The target is methylated-DNA--protein-cysteine methyltransferase from a Woeseiaceae bacterium.

Target sequence: MKKNSITHYCYLDSPLGKLMLAGDKDFLKLIEFLDQKKEKKPEKNWIYSASRFKHENDELIRYFEGELKNFSVKCHITGTAFQTKVLNELKTIPYGKTMSYSDVADRIGHPKAYRAVGSANGKNRLPIIFPCHRVISNNGELGGFSGGLSIKRKLLELELKHA

Starting minibinder: DEEFERDISELRRLETLMEILIEVAKEEGFRNRSEVKRIKRKAKPLIDRFKEIMERISKFSESSRKRIRRLKEIFKKLIREFEKLIEKAERSQ

This is the structural model for those sequences.
């Protein structure tokens, strides 16, 4: 298993509901927004360990409290070179600010690829850390988000409140 | 023409952000002067950017000006709604 190997997981309660964090011993690789009816289950061979994710959980708690604006957690992006370019560009969007999909497409050197940027944004396995919620549609609609539009709106509200 | 469409897209995005900020302001209730100042500071760049874009695109064709008239009316309504919230908050401080 190459760079996608996940071995450990934990849960975090948040104002947006229960989260699952997952990764290996060194890198965070997955954040999932869970709900009561569609809880994604860890793979059987993943090891539960809250202590492994103490740093990630501490930073996320501070983020939800409005105290942390920039993450220092170690992450590993899985995906194509294009998706990696999109996600890395998302990290340049300041807390409490937004860009359009077209803006992101311009900045990564593919100005006509705004639909592909939207697709890459929606496939982000590390939401919040790579702030896909900070990208909204050219027509002002919130657009796709892996956690659903309600959570995306709540993340934007949180950031506008504390920015 | 592509500049015009990009400006229209930004105006719609500013509208969405202003709506979100108004909802944040309503939920916070403006508990103290520090919170009122903070919300005003966040609204100012949105309002300033809206005015900048409106000034730039007011010189386009007659049909283009018709398209932006509705957006202008909507945003002005949002600005008035925000100002009323601030006035109420400042009076209760």
């Amino acid at each position: 298993m190459k760079k996608n190997s996940i071995t450990h997981y934990c849960y975090l309660d948040s104002p947006l509901g229960k989260l699952m964090l997952a990764g290996d011993k060194d890198f965070l690789k997955l954040i999932e927004f869970l709900d009561q009816k569609k809880e994604k289950k860890p793979e059987k061979n993943w090891i539960y360990s809250a202590s492994r994710f103490k740093h990630e959980n501490d930073e996320l708690i501070r983020y939800f409290e409005g105290e942390l604006k920039n993450f220092s957690v170690k992450c590993h992006i899985t995906g194509t070179a294009f998706q990696t370019k999109v996600l890395n560009e998302l990290k340049t969007i300041p807390y409490g600010k937004t860009m359009s999909y077209s803006d992101v497409a311009d900045r990564i050197g593919h100005p006509k690829a705004y639909r592909a940027v939207g697709s890459a944004n929606g496939k982000n396995r590390l939401p919040i850390i790579f702030p896909c919620h900070r990208v909204i549609s050219n027509n002002g609609e919130l657009g796709g988000f892996s956690g659903g539009l309600s959570i995306k709106r709540k993340l934007l509200e949180l950031e506008l409140k504390h920015a | 023409d592509e500049e015009f469409e990009r400006d229209i897209s930004e105006l719609r995005r500013l509208e969405t952000l202003m709506e979100i900020l108004i909802e944040v302001a309503k939920e916070e209730g403006f508990r103290n002067r520090s919170e009122v100042k903070r919300i005003k500071r966040k609204a100012k760049p949105l309002i300033d950017r809206f005015k900048e874009i409106m000034e730039r695109i007011s010189k386009f064709s007659e049909s283009s000006r018709k398209r932006i008239r509705r957006l202008k009316e909507i945003f002005k309504k949002l600005i008035r709604e925000f100002e009323k919230l601030i006035e109420k908050a400042e009076r209760s401080q």

All structures and binding effects here are model predictions, so experiments might show something different.

## Mutant 1: R12K

Q: Is predicted binding increased, decreased or unchanged by R12K?

A: Essentially unchanged. Arg12, in the binder's first helix, rests against Asn139 in a target loop. Lysine, also long and positive, does the same, suggesting that this contact does not need arginine. The starting design remains the best design so far.

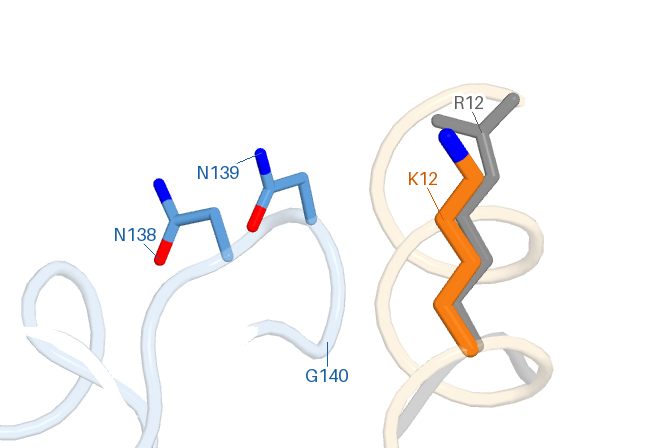
R12K beside the target's Asn138, Asn139 and Gly140, with the old side chain gray, the new one orange and target residues blue. Throughout, dashed lines are the polar contacts of just the one model drawn; the text goes by what most predictions agree on, which may be fewer bonds.

## Mutant 2: S9L

Q: Would ordering S9L be expected to give us a better binder?

A: No, a worse one. Ser9, in the first helix, sits against the target's Asn138 and hydrogen bonds to its backbone. Leucine is bulkier and has no hydroxyl, so it may fit poorly against this polar loop. The model cannot place the mutant reliably, and Ser9 stays.

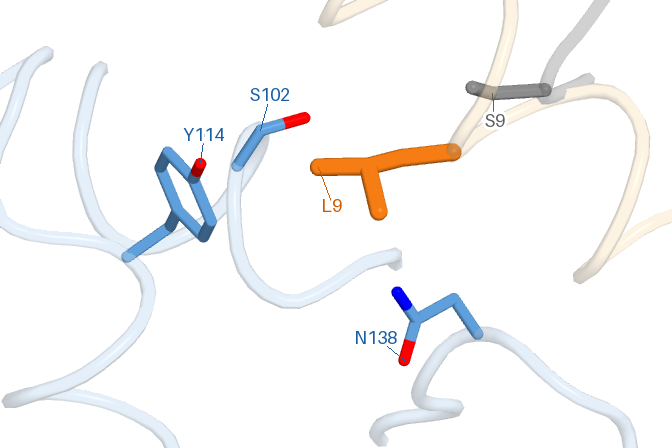
S9L with the target's Ser102, Tyr114 and Asn138.

## Mutant 3: R13Y/R38W

Q: Is R13Y/R38W neutral for predicted binding?

A: No, it is detrimental. Arg13, in the first helix, forms a salt bridge with the target's Asp103 and leans on its Ile136. Arg38, in the second helix, hydrogen bonds to the backbone of the target's Lys161. Both flexible, positive side chains become uncharged rings, and the binding position becomes uncertain. Either substitution could be responsible, and neither is kept.

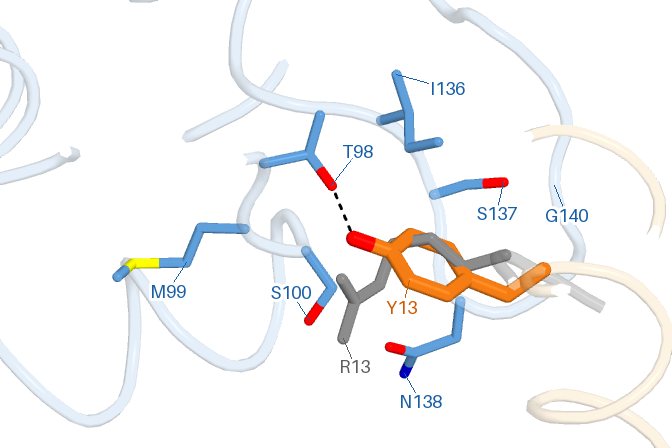
R13Y near the target's Ser100, Ile136 and Asn138.

## Mutant 4: E27L

Q: Does E27L raise predicted binding, lower it or leave it unchanged?

A: It lowers it. Glu27, in the first helix, lies near the target's Glu157, so removing its negative charge might seem helpful. Yet the leucine mutant has no dependable placement, and the contacts do not explain why. Perhaps this spot prefers a polar side chain. Glu27 is retained.

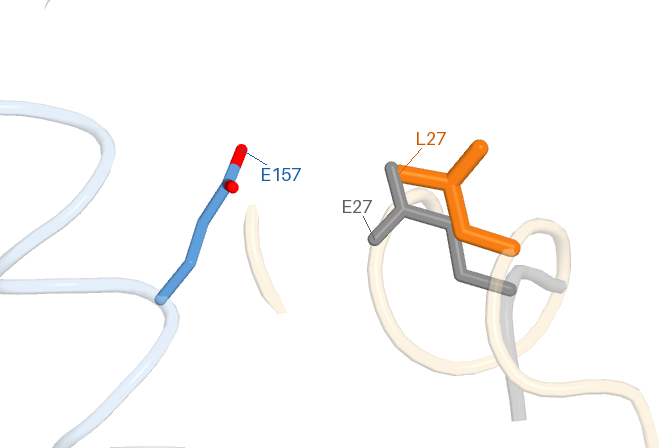
E27L opposite the target's Glu157.

## Mutant 5: E28W/R38W

Q: Should we expect a better binder from E28W/R38W?

A: No, a worse one. Both binder residues engage the target's Lys161: Glu28, from the first helix, through packing and a salt bridge, and Arg38 through the backbone. Tryptophans remove the charge pairing and add bulk, and the model is unsure how the mutant sits. We cannot separate the two effects, and the pair is dropped.

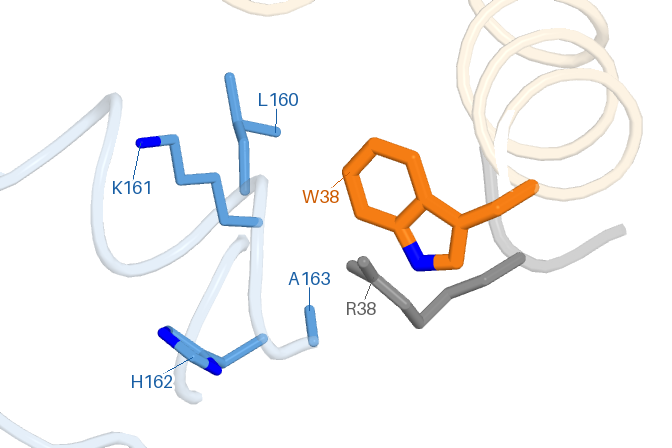
R38W beside the target's Leu160, Lys161, His162 and Ala163.

## Mutant 6: L17K

Q: As far as predicted binding goes, is L17K a neutral change?

A: No, it is harmful. Leu17, in the first helix, only grazes the target's Thr98 and Leu160. Lysine brings a charge to neighbors that cannot balance it, which may be why no convincing complex emerges. We keep the leucine.

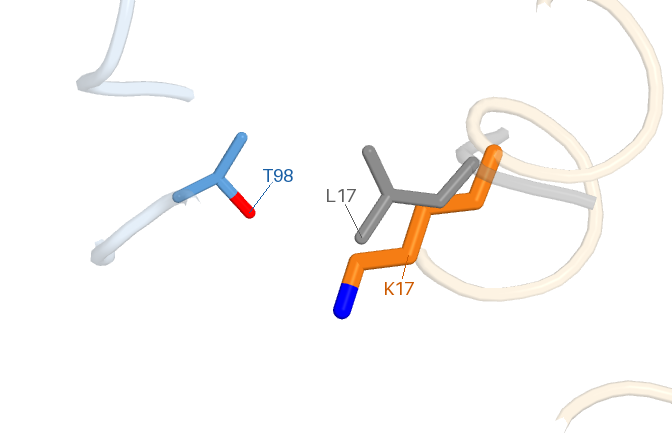
L17K near the target's Thr98.

## Mutant 7: R13F/K42I

Q: How would you classify predicted binding after R13F/K42I: increased, decreased or unchanged?

A: Decreased. Phenylalanine cannot reproduce the binder's Arg13 salt bridge to the target's Asp103. Lys42, in the second helix, lies against the target's Leu160 and Ala163 and hydrogen bonds to the Ala163 backbone, which an isoleucine side chain cannot do. The mutant's placement is unreliable, and we set it aside without knowing which loss matters more.

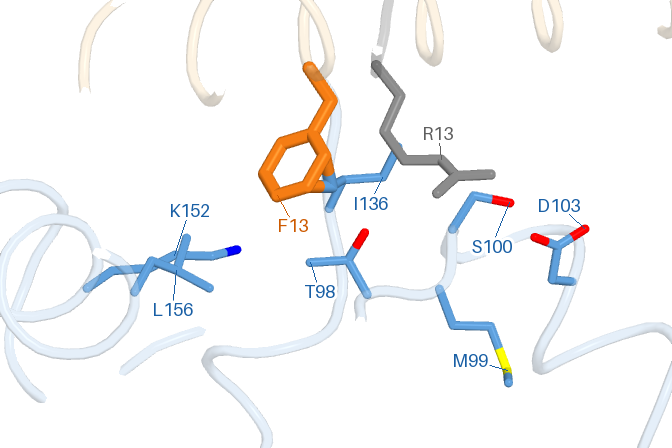
R13F among the target's Thr98, Ser100, Asp103 and Ile136.

## Mutant 8: S9K

Q: Going by the prediction, would S9K be a better binder to order?

A: No, a worse one, with no well-defined position on the target. Unlike leucine, lysine can donate hydrogen bonds, but it is much longer than the binder's Ser9. Taken together, the two substitutions suggest that small size matters beside the target's Asn138. Serine stays.

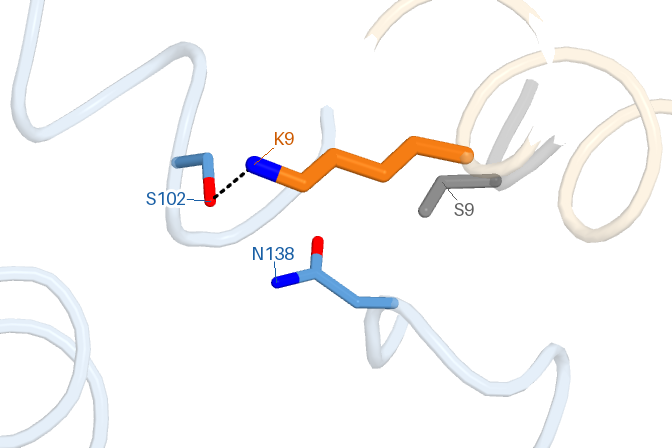
S9K with the target's Ser102 and Asn138.

## Mutant 9: I20T/E23L

Q: Does the model treat I20T/E23L as neutral for binding?

A: No, as detrimental. Ile20, in the first helix, nestles against Leu156, Glu157 and Leu160 on a target helix, while the binder's Glu23 just brushes the target's Arg153. Threonine offers less nonpolar surface, and leucine removes a negative charge near that arginine. Either could explain the uncertain docking, and both are discarded.

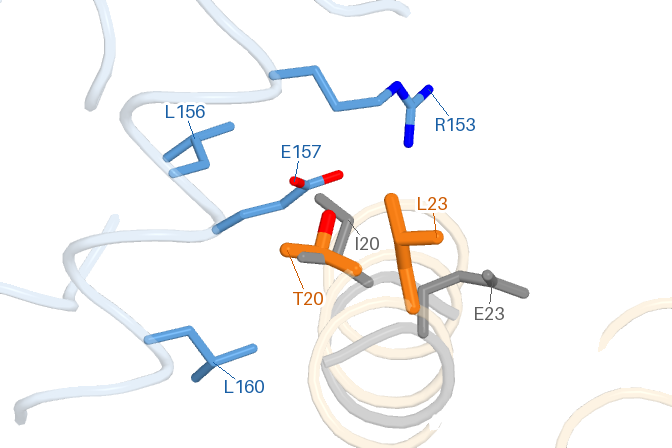
I20T/E23L facing the target's Arg153, Leu156, Glu157 and Leu160.

## Mutant 10: T16K

Q: With T16K, does predicted binding go up, go down or hold steady?

A: It goes down. Thr16, in the first helix, hydrogen bonds to the backbone of the target's Gly140. A short side chain suits such a close approach, whereas lysine probably overshoots. The model finds no arrangement it trusts, so threonine remains.

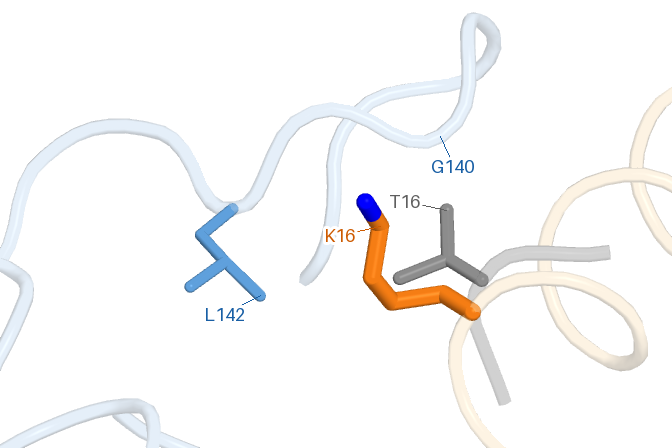
T16K near the target's Gly140 and Leu142.

## Mutant 11: I20K

Q: Would ordering I20K give us a better predicted binder than we have now?

A: No, a worse one, which the model cannot dock with confidence. Lysine might in principle pair with the target's Glu157, but the binder's Ile20 also covers the target's Leu156 and Leu160. Putting a charge against those leucines probably costs more than any pairing repays. The substitution is not kept.

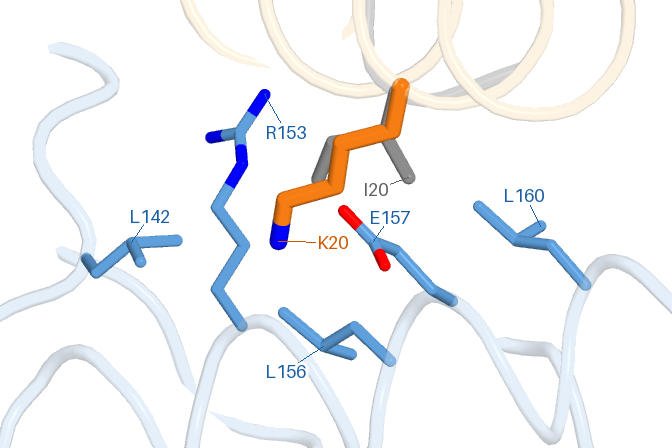
I20K, laid onto the earlier design's pose, with the target's Arg153, Leu156, Glu157 and Leu160.

## Mutant 12: I20L

Q: Is I20L a neutral change for predicted binding?

A: No, it is strongly beneficial. Leucine keeps isoleucine's contacts with the target's Leu156, Glu157 and Leu160 and also reaches its Arg153. The two side chains are equally large, but leucine branches farther from the backbone and favors helices more, so it plausibly fits better. Meanwhile, the binder's Lys42 gains a hydrogen bond to the target's Leu160 backbone and stops packing against Ala163. This becomes the best design so far.

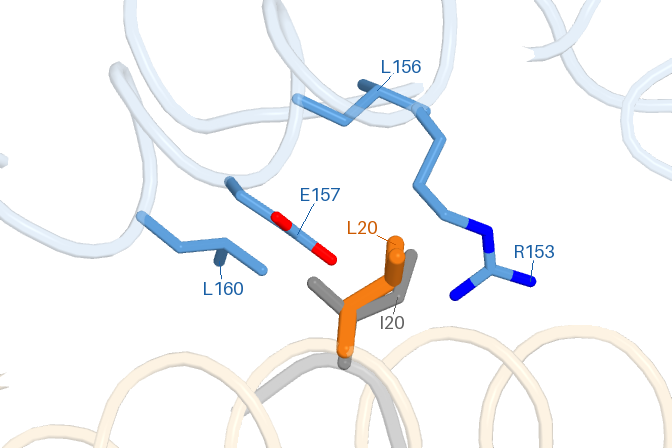
I20L against the target's Arg153, Leu156, Glu157 and Leu160.

## Mutant 13: L17M/E27K

Q: Is the predicted effect of L17M/E27K an increase in binding, a decrease or no change?

A: An increase. The binder's flexible Met17 settles against the target's Thr98 and Leu160, which leucine only skimmed. Lys27 replaces a like-charge encounter with a salt bridge to the target's Glu157. Elsewhere, the binder adds hydrogen bonding from Ser9 and Lys42 to the target's Asn138 and Lys161 backbones, respectively, and salt bridging from Arg13 to its Asp103. Either substitution could contribute, and both are carried forward.

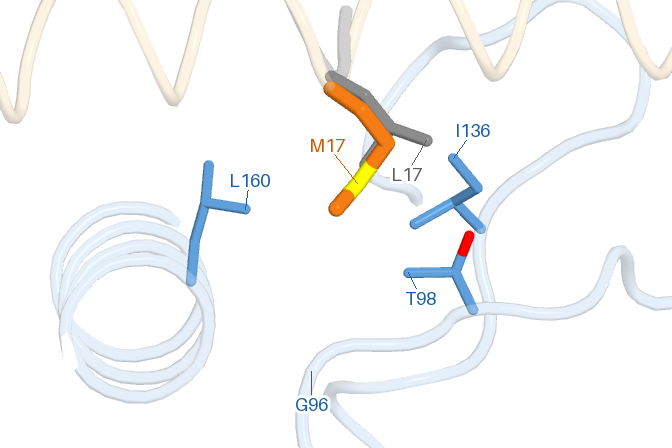
L17M among the target's Gly96, Thr98, Ile136 and Leu160.

## Mutant 14: L20E/L21F

Q: Is L20E/L21F expected to give us a better binder?

A: No, a far worse one, with no reliable binding position. Glutamate at binder position 20 would bring a negative charge against the target's leucines and Glu157. Next door, phenylalanine adds bulk where the binder's Leu21 lightly meets the target's Leu160. The I20K result makes glutamate a likely culprit, though this pair cannot prove it. Both leucines stay.

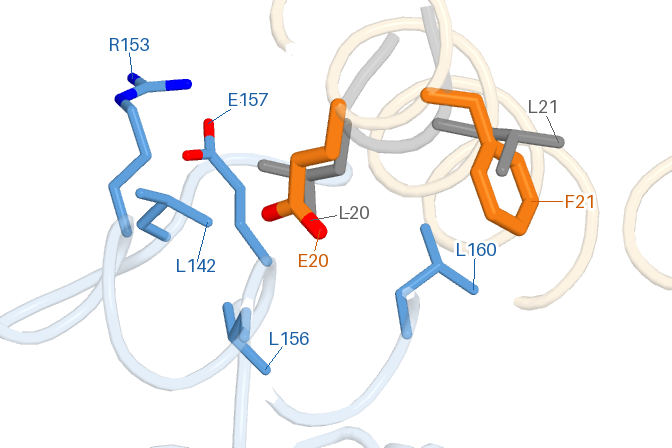
L20E/L21F, laid onto the earlier design's pose, with the target's Arg153, Leu156, Glu157 and Leu160.

## Mutant 15: R12Q/K27H

Q: Is R12Q/K27H predicted to be neutral for binding?

A: Yes, roughly neutral. The binder's Gln12 still rests on the target's Asn139, but His27 loses the Glu157 salt bridge and finds no lasting partner. Other contacts shift: the binder's Ser9 releases the target's Asn138, Arg13 trades salt bridging with Asp103 for packing and a backbone hydrogen bond at Asn138, and Thr16 packs against Gly140. These gains may offset the losses, or the lost contacts may be dispensable. The best design so far stands.

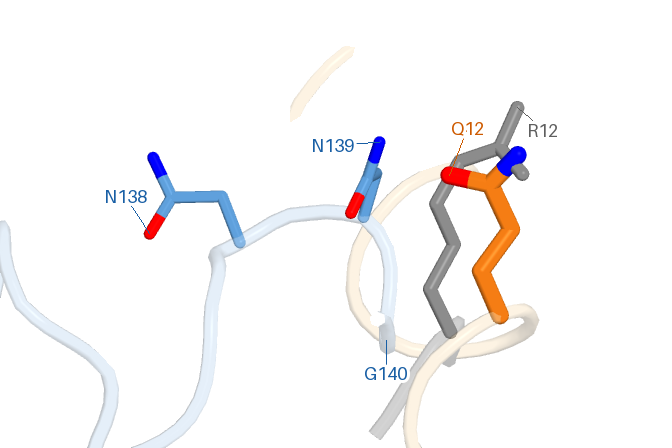
R12Q beside the target's Asn138, Asn139 and Gly140.

## Mutant 16: R12M

Q: Does R12M increase predicted binding, decrease it or leave it unchanged?

A: It leaves it about the same. Methionine lies against the target's Asn139, as arginine, lysine and glutamine do. Binder position 12 therefore seems to supply packing without needing a charge. With nothing gained, Arg12 stays.

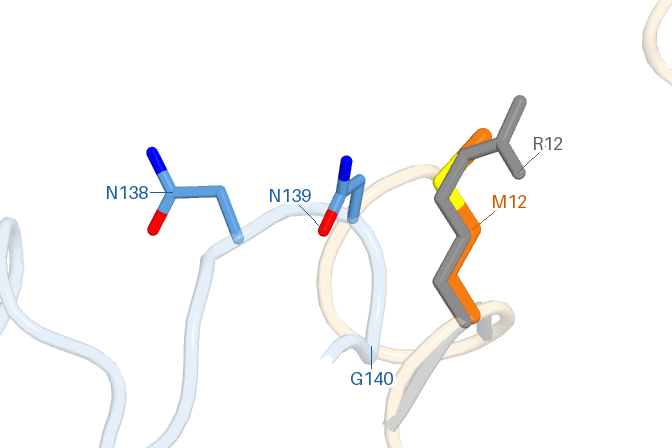
R12M alongside the target's Asn138, Asn139 and Gly140.

## Mutant 17: K42S/L46M

Q: Would the model have us order K42S/L46M as a better binder?

A: Yes, it predicts a better binder. In the second helix, Ser42 keeps the hydrogen bond to the target's Leu160 backbone but gives up lysine's packing and its bonds to Lys161 and Ala163. Met46 just reaches the target's Leu160, where leucine had no steady contact, and the binder's Ser9 gains a hydrogen bond to the target's Asn138. With so much lost, the contacts do not clearly explain the improvement or credit either substitution. Both enter the best design so far.

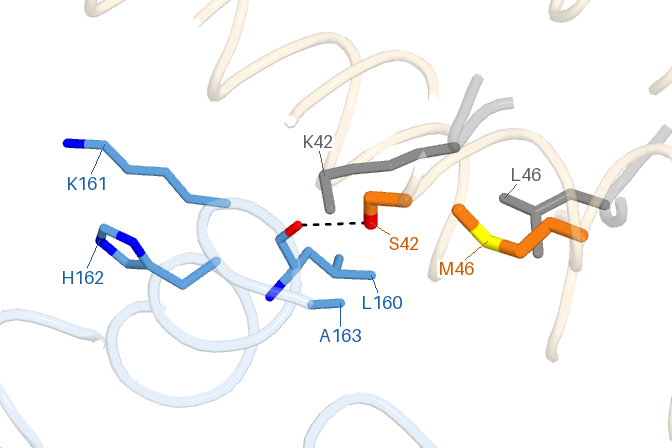
K42S/L46M near the target's Leu160, Lys161, His162 and Ala163.

## Mutant 18: I8V/A25V

Q: In the prediction, is I8V/A25V a neutral change for binding?

A: Yes, about neutral. Neither first-helix position makes steady contact with the target, before or after, which probably explains the tolerance. The binder's Arg38 picks up a hydrogen bond to the target's Lys161 backbone without an evident benefit. Neither substitution is adopted.

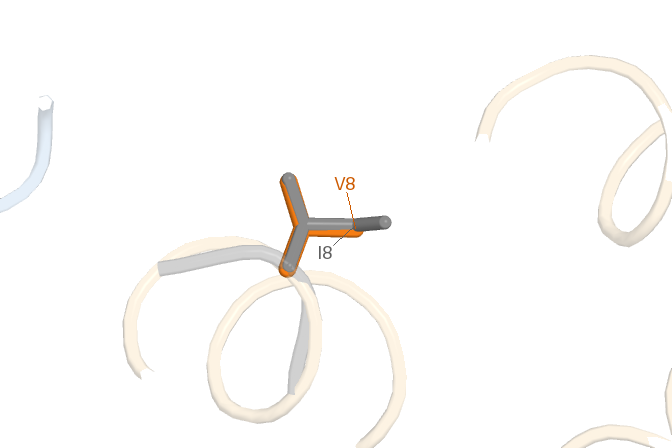
I8V, with no target residue close enough to be drawn.

## What the predictions favor

The best design overall is mutant 17, carrying L17M/I20L/E27K/K42S/L46M. It is predicted to bind far better than the start, with a confidently modelled interface.

Final sequence: DEEFERDISELRRLETMMELLIEVAKKEGFRNRSEVKRIKRSAKPMIDRFKEIMERISKFSESSRKRIRRLKEIFKKLIREFEKLIEKAERSQ

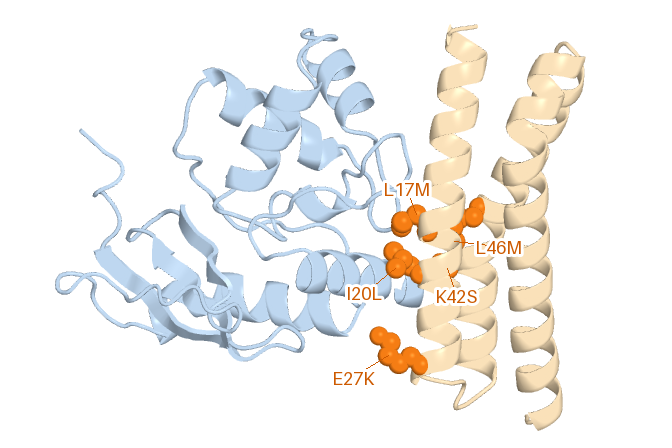
The final complex, with the target pale blue, the binder pale orange and the side chains that differ from the start as orange spheres.

The predictions favor nonpolar side chains against the target's Leu156 and Leu160. Leucine at binder position 20 gives the clearest gain, flanked by Met17, Leu21 and Val24. Mutants that put a charge at 17 or 20 fare worse.

At the target's loop from Asn138 to Gly140, the model prefers the binder's small, hydroxyl-bearing Ser9 and Thr16 to the larger replacements tried. Position 12 accepts several long side chains, charged or not.

Around this center, the favored design matches charges: binder Arg6 with target Asp103 and Asp106, Arg13 with Asp103, Lys27 with Glu157, and Glu28 with Lys161. Position 27 appears to want a polar residue rather than leucine, though its salt bridge may be optional. From the second helix, Arg38 and Ile39 pack against the target's Lys161, while Arg41 and Ser42 hydrogen bond to the backbone at the end of the target's chain. The predictions argue for keeping these polar contacts and avoiding aromatic rings at binder positions 13, 28 and 38, although those were only tried in double mutants.